# Fitting a minibinder to an archaeal GYD domain protein

How do you cover a greasy surface that has charges around its edge? On our target, a GYD domain-containing protein from Archaea, a helix and neighboring strands present methionines, valines and prolines alongside lysine, arginine and polar backbone groups. A binder has to shield the hydrocarbon from water while leaving the polar groups with partners.

Here is the target: MYTTCGESMRYIVLSRLTDEGAETLKEKPERVKEVNQELEKMGVKVIEQYAVFGEYDFVNIIEADDPAVVMKAMVELASRGTIRTVTMPAIPVDEFLEKLKS

And here is our starting minibinder, 67 residues long: GPPPVFSPDIIRQVNNFLQSLLDLGLDEQVRKVLEELEKLAEGQDPDIQARIRRMIQRFRAALDERQ

Backbone model:
């Protein structure tokens, strides 16, 4: 089983800017880092962050101990009206393959 | 600060997150999220609260079927 007491889990977050979010980014690009700091205070660690060029605008790899914290962060960000996200729990492929053998 | 206000779009995003956890077999993680959702639902408009509770019931039923 993947759940571990006291061990963090990773998530891949795909983000699209709304029209409002794109305007905010254009006027105040430092807002991206400010949001990262807000997430850190909530218990969501931003491990890697990429600007991407396609259907989505950002890809984040995040880490958190409690999935309820991830859900609350996701709801908080969505309620601001600047981004829409898809958040996917993620495990290393070797760990996934090991689960298949059990 | 004040609790976040849910919208139908936010409910859909939370549903997709819960479904992902369920698909990976992370049943305890699903339960943790559902417990927090119940708390957050109490602060929402009655229409939104009903939608959140219906989502909670669907996932609880799905967890029960896996046993």
């Amino acid at each position: 089983m993947y759940t571990t007491c006291g061990e963090s889990m990773r998530y891949i977050v795909l983000s699209r800017l709304t029209d409002e979010g794109a305007e905010t980014l254009k006027e105040k690009p430092e807002r991206v880092k400010e949001v990262n700091q807000e997430l850190e205070k909530m218990g969501v660690k931003v491990i890697e962050q990429y600007a991407v060029f396609g259907e989505y605008d950002f890809v984040n790899i995040i880490e958190a101990d409690d999935p309820a914290v991830v859900m609350k962060a996701m709801v908080e960000l969505a309620s601001r009206g600047t981004i829409r996200t898809v958040t996917m729990p993620a495990i290393p492929v070797d760990e996934f393959l090991e689960k298949l053998k059990s | 600060g004040p609790p976040p206000v849910f919208s139908p779009d936010i409910i859909r995003q939370v549903n997709n997150f819960l479904q992902s956890l369920l698909d990976l077999g992370l049943d305890e993680q699903v339960r943790k999220v559902l417990e927090e959702l119940e708390k957050l639902a109490e602060g929402q408009d009655p229409d939104i609260q009903a939608r959140i509770r219906r989502m909670i019931q669907r996932f609880r039923a799905a967890l029960d079927e896996r046993q």

Every structure and binding outcome here is computed, and none has been tested experimentally. Each design is made from the best one so far, the current lead, and compared with it.

## The first helix and its flanking loops

We begin with D9L/F17I. On the binder's first helix, D9 only grazes target R84, while F17 nestles among target Y11, P67, V70, M71, M74, T87 and P89. This design is predicted to bind far more weakly than the starting one, and it cannot be placed reliably on the target. Isoleucine probably fails to fill the space of the ring, though the two mutations are not separated here.

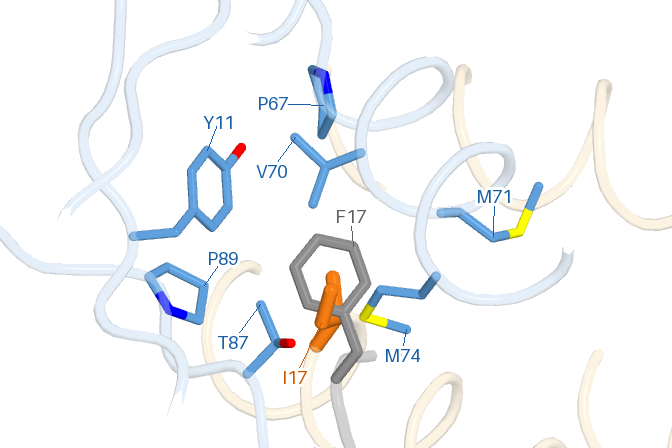
F17I, with the old side chain in gray, the new one in orange, and target residues including Y11, M71 and M74 in blue. The close-ups each come from a single predicted structure, whose polar contacts are dashed; the description keeps to bonds found in a majority of the models.

F17K/G25Y changes the same phenylalanine, along with a loop glycine that has no lasting contact with the target. According to the model, the pair probably lowers affinity sharply. Again, no dependable bound structure emerges. A likely cause is the cost of bringing a charged lysine into largely nonpolar surroundings.

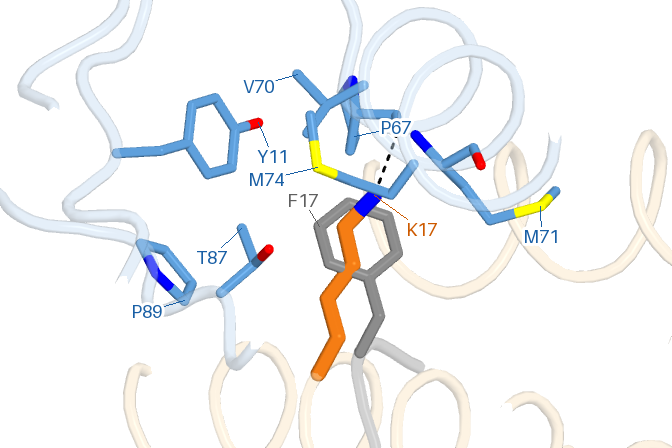
F17K among target residues including Y11, V70, M71 and M74.

Now consider F6M/L21Y. Binder F6, in the opening loop, rests on target V75, and L21, on the first helix, rests on target P89. Relative to the current lead, the pair seems to strongly disfavor the modeled complex. Yet M6 still meets V75, and Y21 reaches target M9, Y11, P67 and P89, with a hydrogen bond to Y11. The contacts alone don't explain the loss.

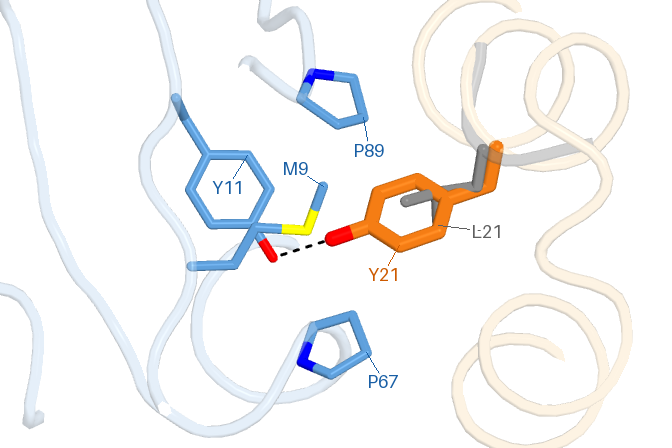
L21Y beside target M9, Y11, P67 and P89.

L21Y/E36Q pairs that tyrosine with a mutation on the second helix, where E36 lies against target A68, M71 and K72 and forms a salt bridge with the lysine. The prediction is that this may make a far less potent binder. Its position on the target is too uncertain to read contacts from. Tyrosine is common to both of these setbacks, but glutamine also removes a charge, so either could be responsible.

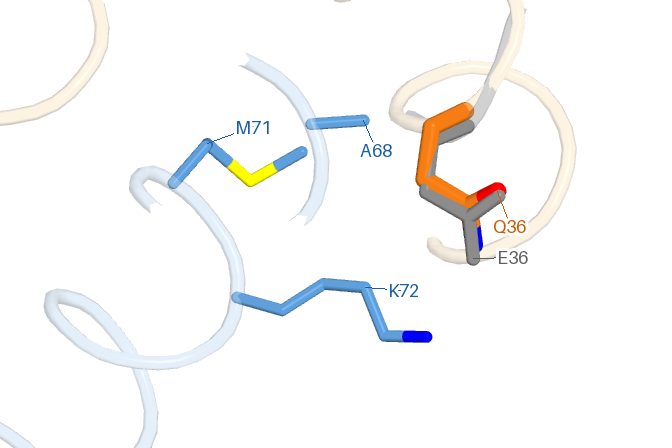
E36Q beside target A68, M71 and K72.

## Charges on the second helix

E28R reverses the charge of a binder residue that makes no sustained contact with the target. This design is predicted to bind about as strongly as the current lead, which is still our starting sequence. The arginine finds no regular partner either, which probably explains the indifference.

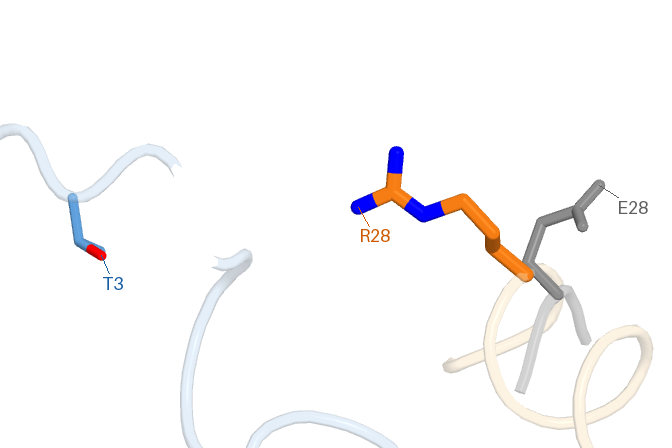
E28R shown with target T3.

E36D shortens the glutamate that lies along target A68, M71 and K72 by one methylene. In the model, this probably lowers affinity. Aspartate keeps the salt bridge to K72 and the contact with A68, but no longer lies against M71 or K72. So charge appears to be only part of the job: glutamate's carbon chain seems to contribute too.

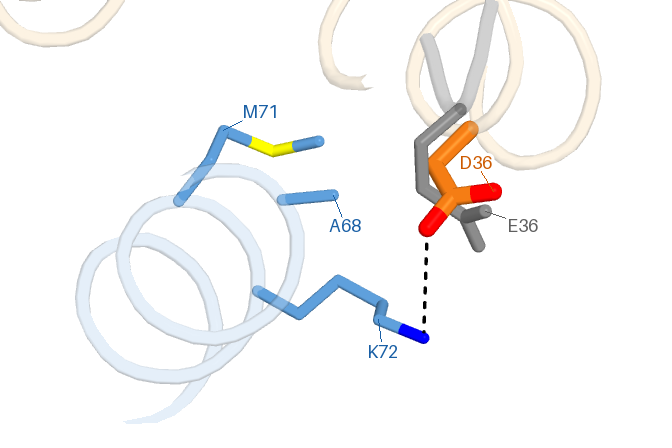
E36D beside target A68, M71 and K72.

## The target's strands and the binder's connecting loop

Q13E puts an acid in place of a first-helix glutamine that hydrogen bonds to target T85. The mutation seems to favor formation of the computed complex, and this design becomes the current lead. The hydrogen bond is gone, and E13 only brushes target M74, A78, R84 and T85. Attraction to the positive R84 is a plausible explanation, since charges can interact without close packing.

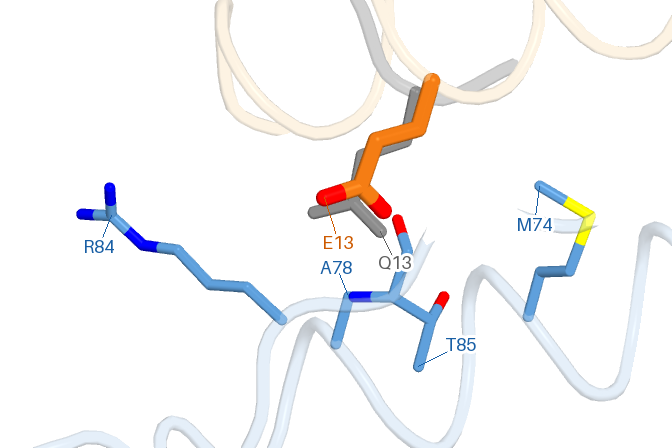
Q13E near target M74, A78, R84 and T85.

With E13 in place, V14M/L26W enlarges two nonpolar residues. Binder V14 touches target M71, and L26, in the loop between the first two helices, touches target Y2 and M9. By the model's estimate, the pair may leave the binder much less potent. M14 adds target V75, W26 keeps M9 but loses Y2, and contacts appear elsewhere, such as binder L21 with target P67. The extra bulk may shift the fit, though we can't pin that on either mutation.

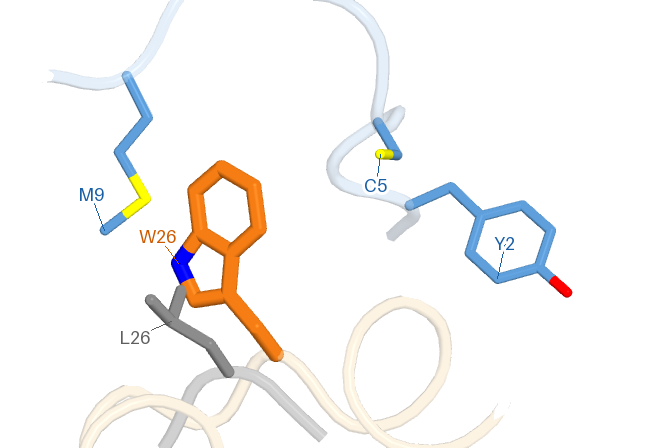
L26W near target Y2, C5 and M9.

L26F changes only that loop leucine beside target Y2 and M9. We expect this design to bind about as strongly as the current lead, and it is not carried forward. F26 keeps M9 and trades Y2 for target I91, while a salt bridge between binder D9 and target R84 disappears. The loop apparently has room for a phenyl ring but gains nothing overall from it.

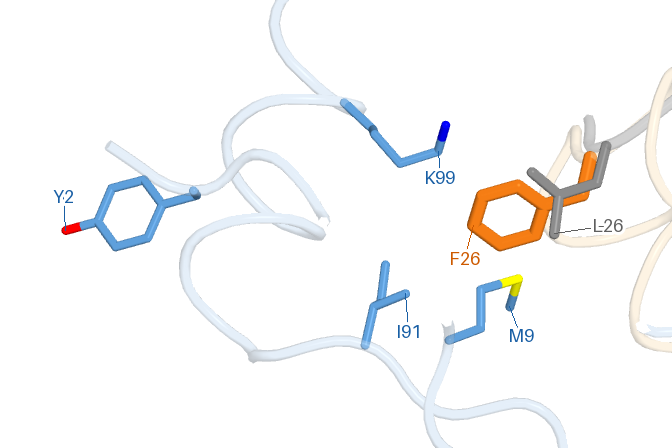
L26F near target Y2, M9, I91 and K99.

E13R reverses the charge on the glutamate that skims target M74, A78, R84 and T85. The calculation says this probably reduces affinity. R13 makes a hydrogen bond to the backbone of T85, but it also brings a positive charge close to R84. So glutamate fares better than either glutamine or arginine, although both of those hydrogen bond to T85. That points to charge as the deciding factor.

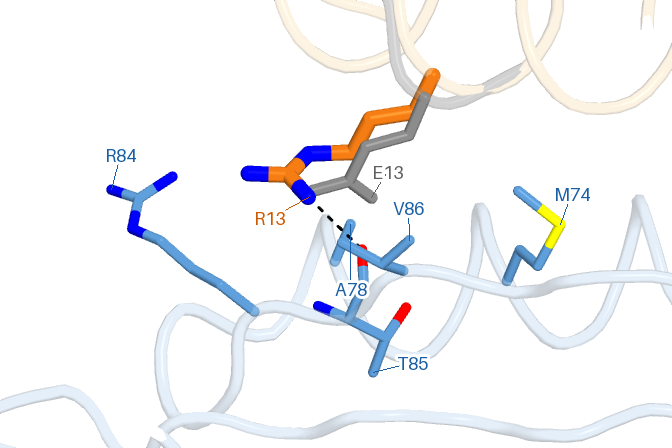
E13R near target A78, R84, T85 and V86.

## Along the target's helix

F17N, on its own, puts a small amide where the binder's ring sits between target helix residues such as M71 and M74 and strand residues such as Y11 and T87. Against the current lead, it seems to heavily disfavor the predicted complex. The binder no longer settles into any convincing position. With no second mutation involved, we have direct evidence that this position matters, most likely because the ring buries nonpolar surface that asparagine cannot.

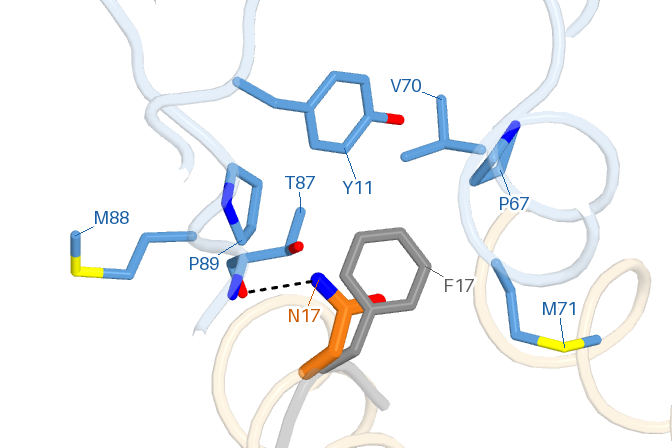
F17N among target residues including Y11, V70, M71 and T87.

I10N brings the same amide to a first-helix position that touches target V75, A78 and S79. This may leave the binder about equally potent, according to the prediction, and the current lead stays. N10 retains only A78, while binder K32 picks up target P67. Position 10 seems much less dependent on a nonpolar side chain than position 17, perhaps because it lies nearer the edge.

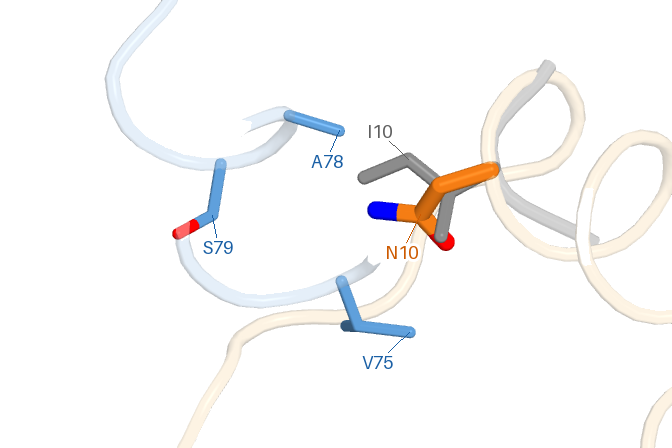
I10N beside target V75, A78 and S79.

P4L/Q29E acts toward both ends of the target helix. Binder P4, in the opening loop, touches target V75, and Q29, on the second helix, touches target P67. This design is predicted to bind more strongly, and it takes over as the current lead. L4 covers target E76 as well as V75, E29 stays on P67, and binder K32 joins it there, although binder D9 loses its salt bridge to target R84. Leucine's longer reach may help, but the gain belongs to the pair.

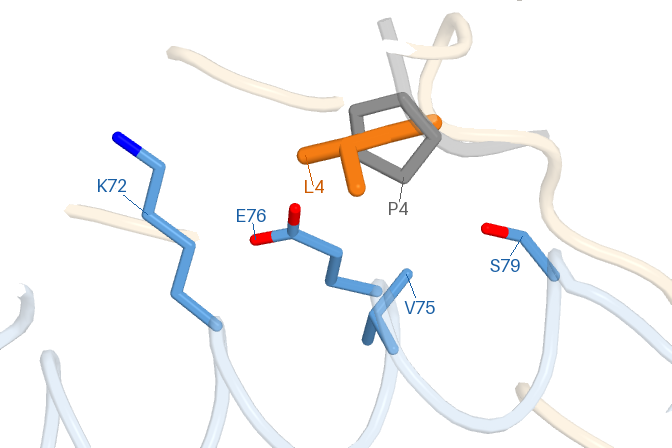
P4L near target K72, V75, E76 and S79.

## Around target Y11, P89 and K72

L21H returns us to the binder leucine that rests on target P89. Per the model, it probably boosts affinity, so H21 joins the current lead. Histidine keeps P89, lies against target Y11 and hydrogen bonds to it. Meanwhile, binder D9 regains its salt bridge with target R84, and binder F17 lets go of P89. Remember that tyrosine here also hydrogen bonds to Y11, so that bond is no guarantee. The smaller ring may make it with less crowding, although we have seen tyrosine only alongside other mutations.

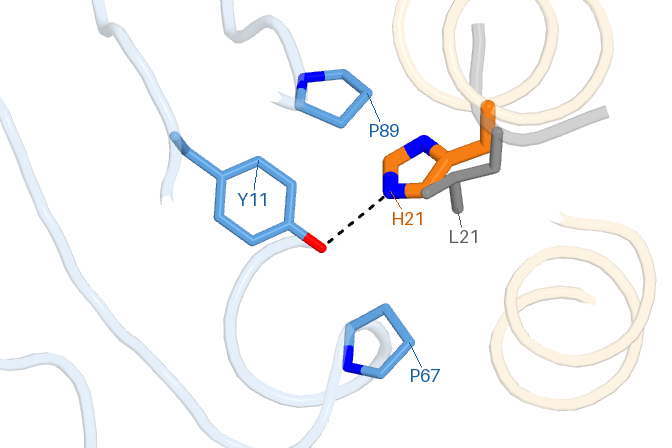
L21H beside target Y11, P67 and P89.

E36R replaces the glutamate that pairs with target K72 and touches A68 and M71. Relative to the current lead, it seems to disfavor binding in the model. Arginine still reaches A68 and M71, but both the salt bridge and the contact with K72 are lost. Aspartate offers the charge without the length, and arginine offers length with the opposite charge. The site appears to want both length and an acid.

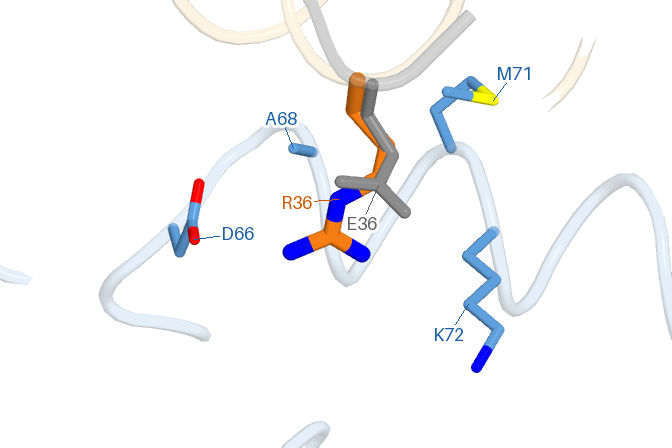
E36R near target D66, A68, M71 and K72.

## Across the binding face

L4Q/I10W/E13T/F17T changes a whole stretch of the binder. In the current lead, L4 touches target K72, V75 and E76, and I10 touches V75, A78 and S79. E13 sits loosely by target R84, and F17 lies among Y11, V70, M71, M74 and T87. Together, these mutations may make the binder far less potent, by the computed estimate, and no trustworthy complex results. Given F17N, losing the ring could be enough, so we learn little about the other three.

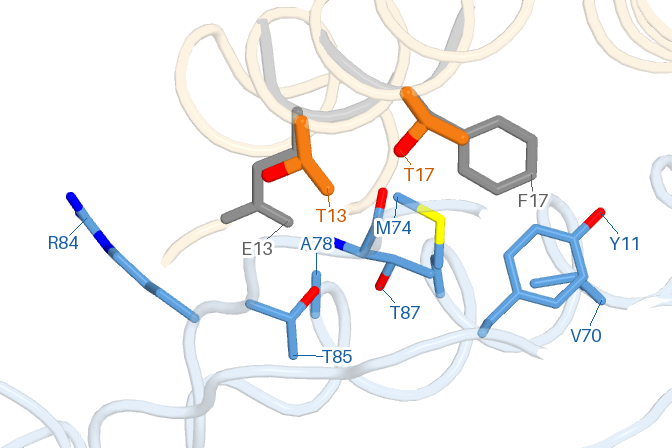
F17T and E13T, with the variant laid onto the earlier design's pose, near target residues including Y11, M74, R84 and T87.

In N15D/N16Q/L24A/E35A, only L24 starts with a consistent target contact, at P89. N15 and N16 on the first helix and E35 on the second have none. This design is expected to bind more strongly than the current lead, and it replaces it. Q16 now lies against target V86 and hydrogen bonds to the backbone of T87, and binder E29 gains target M9. A24 gives up P89, while D15 and A35 make no lasting contact. Glutamine's extra reach is an attractive explanation, but no design isolates it.

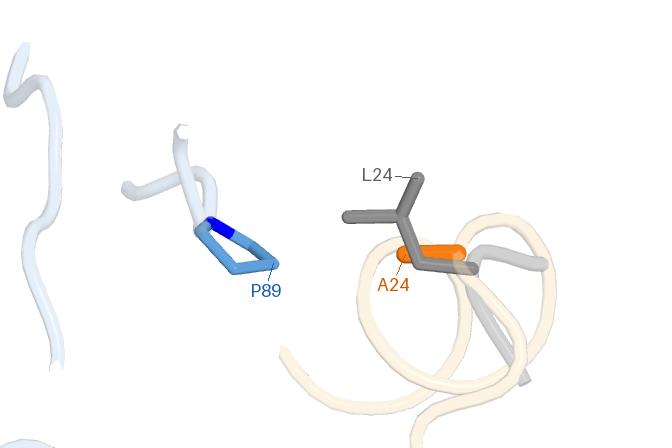
L24A beside target P89.

E29H/E36F removes two acids from the second helix: E29, which touches target M9 and P67, and E36, the partner of target K72. The model says this probably cuts affinity severely. H29 keeps only P67. F36 still covers A68, M71 and K72 but cannot form the salt bridge, and binder L40 loses its own contact with K72. That fits the need for an acid at position 36, though H29 may share the blame.

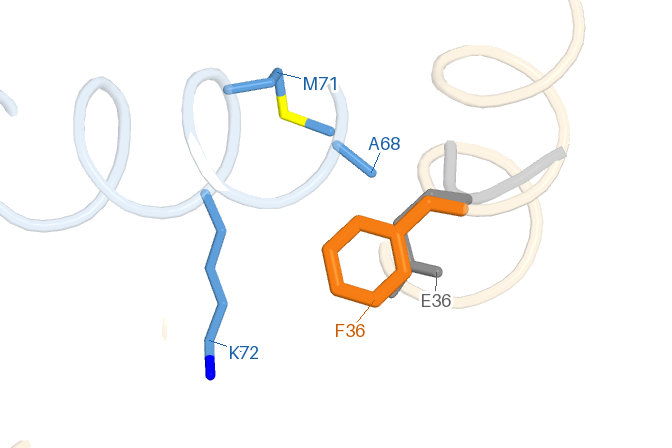
E36F beside target A68, M71 and K72.

## The whole interface

The best design overall carries P4L/Q13E/N15D/N16Q/L21H/L24A/Q29E/E35A. It is predicted to bind far better than the starting design, and its interface is modeled with confidence.

Here is its sequence: GPPLVFSPDIIREVDQFLQSHLDAGLDEEVRKVLAELEKLAEGQDPDIQARIRRMIQRFRAALDERQ

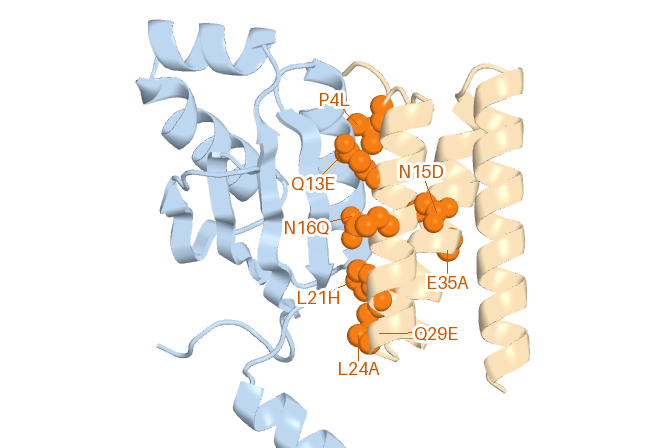
The whole final complex, with the target in pale blue, the binder in pale orange, and side chains that differ from the start as orange spheres.

So what does this target want? The predictions favor a nonpolar center built on binder F17, whose ring sits among target Y11, V70, M71, M74 and T87. Around it, binder V14, V33, L37 and L40 cover target M71, while L4, F6 and I10 cover target V75.

At the rim, they favor glutamate at binder position 36, long enough to lie against target M71 while pairing with K72, and glutamate at 13, which forms a salt bridge with target R84 in the final model. Histidine at 21 supplies a compact hydrogen-bonding ring for target Y11. Leucine at 4, glutamine at 16 and glutamate at 29 look useful too, though each arrives with other mutations. Positions 10, 26 and 28 each tolerate a substitution with little predicted effect.

The predictions argue against giving up the ring at 17, putting a positive charge at 13 or 36, or shortening the acid at 36. More tentatively, they argue against tyrosine at 21 and against enlarging 14 and 26 together, even when the bigger side chains touch more of the target.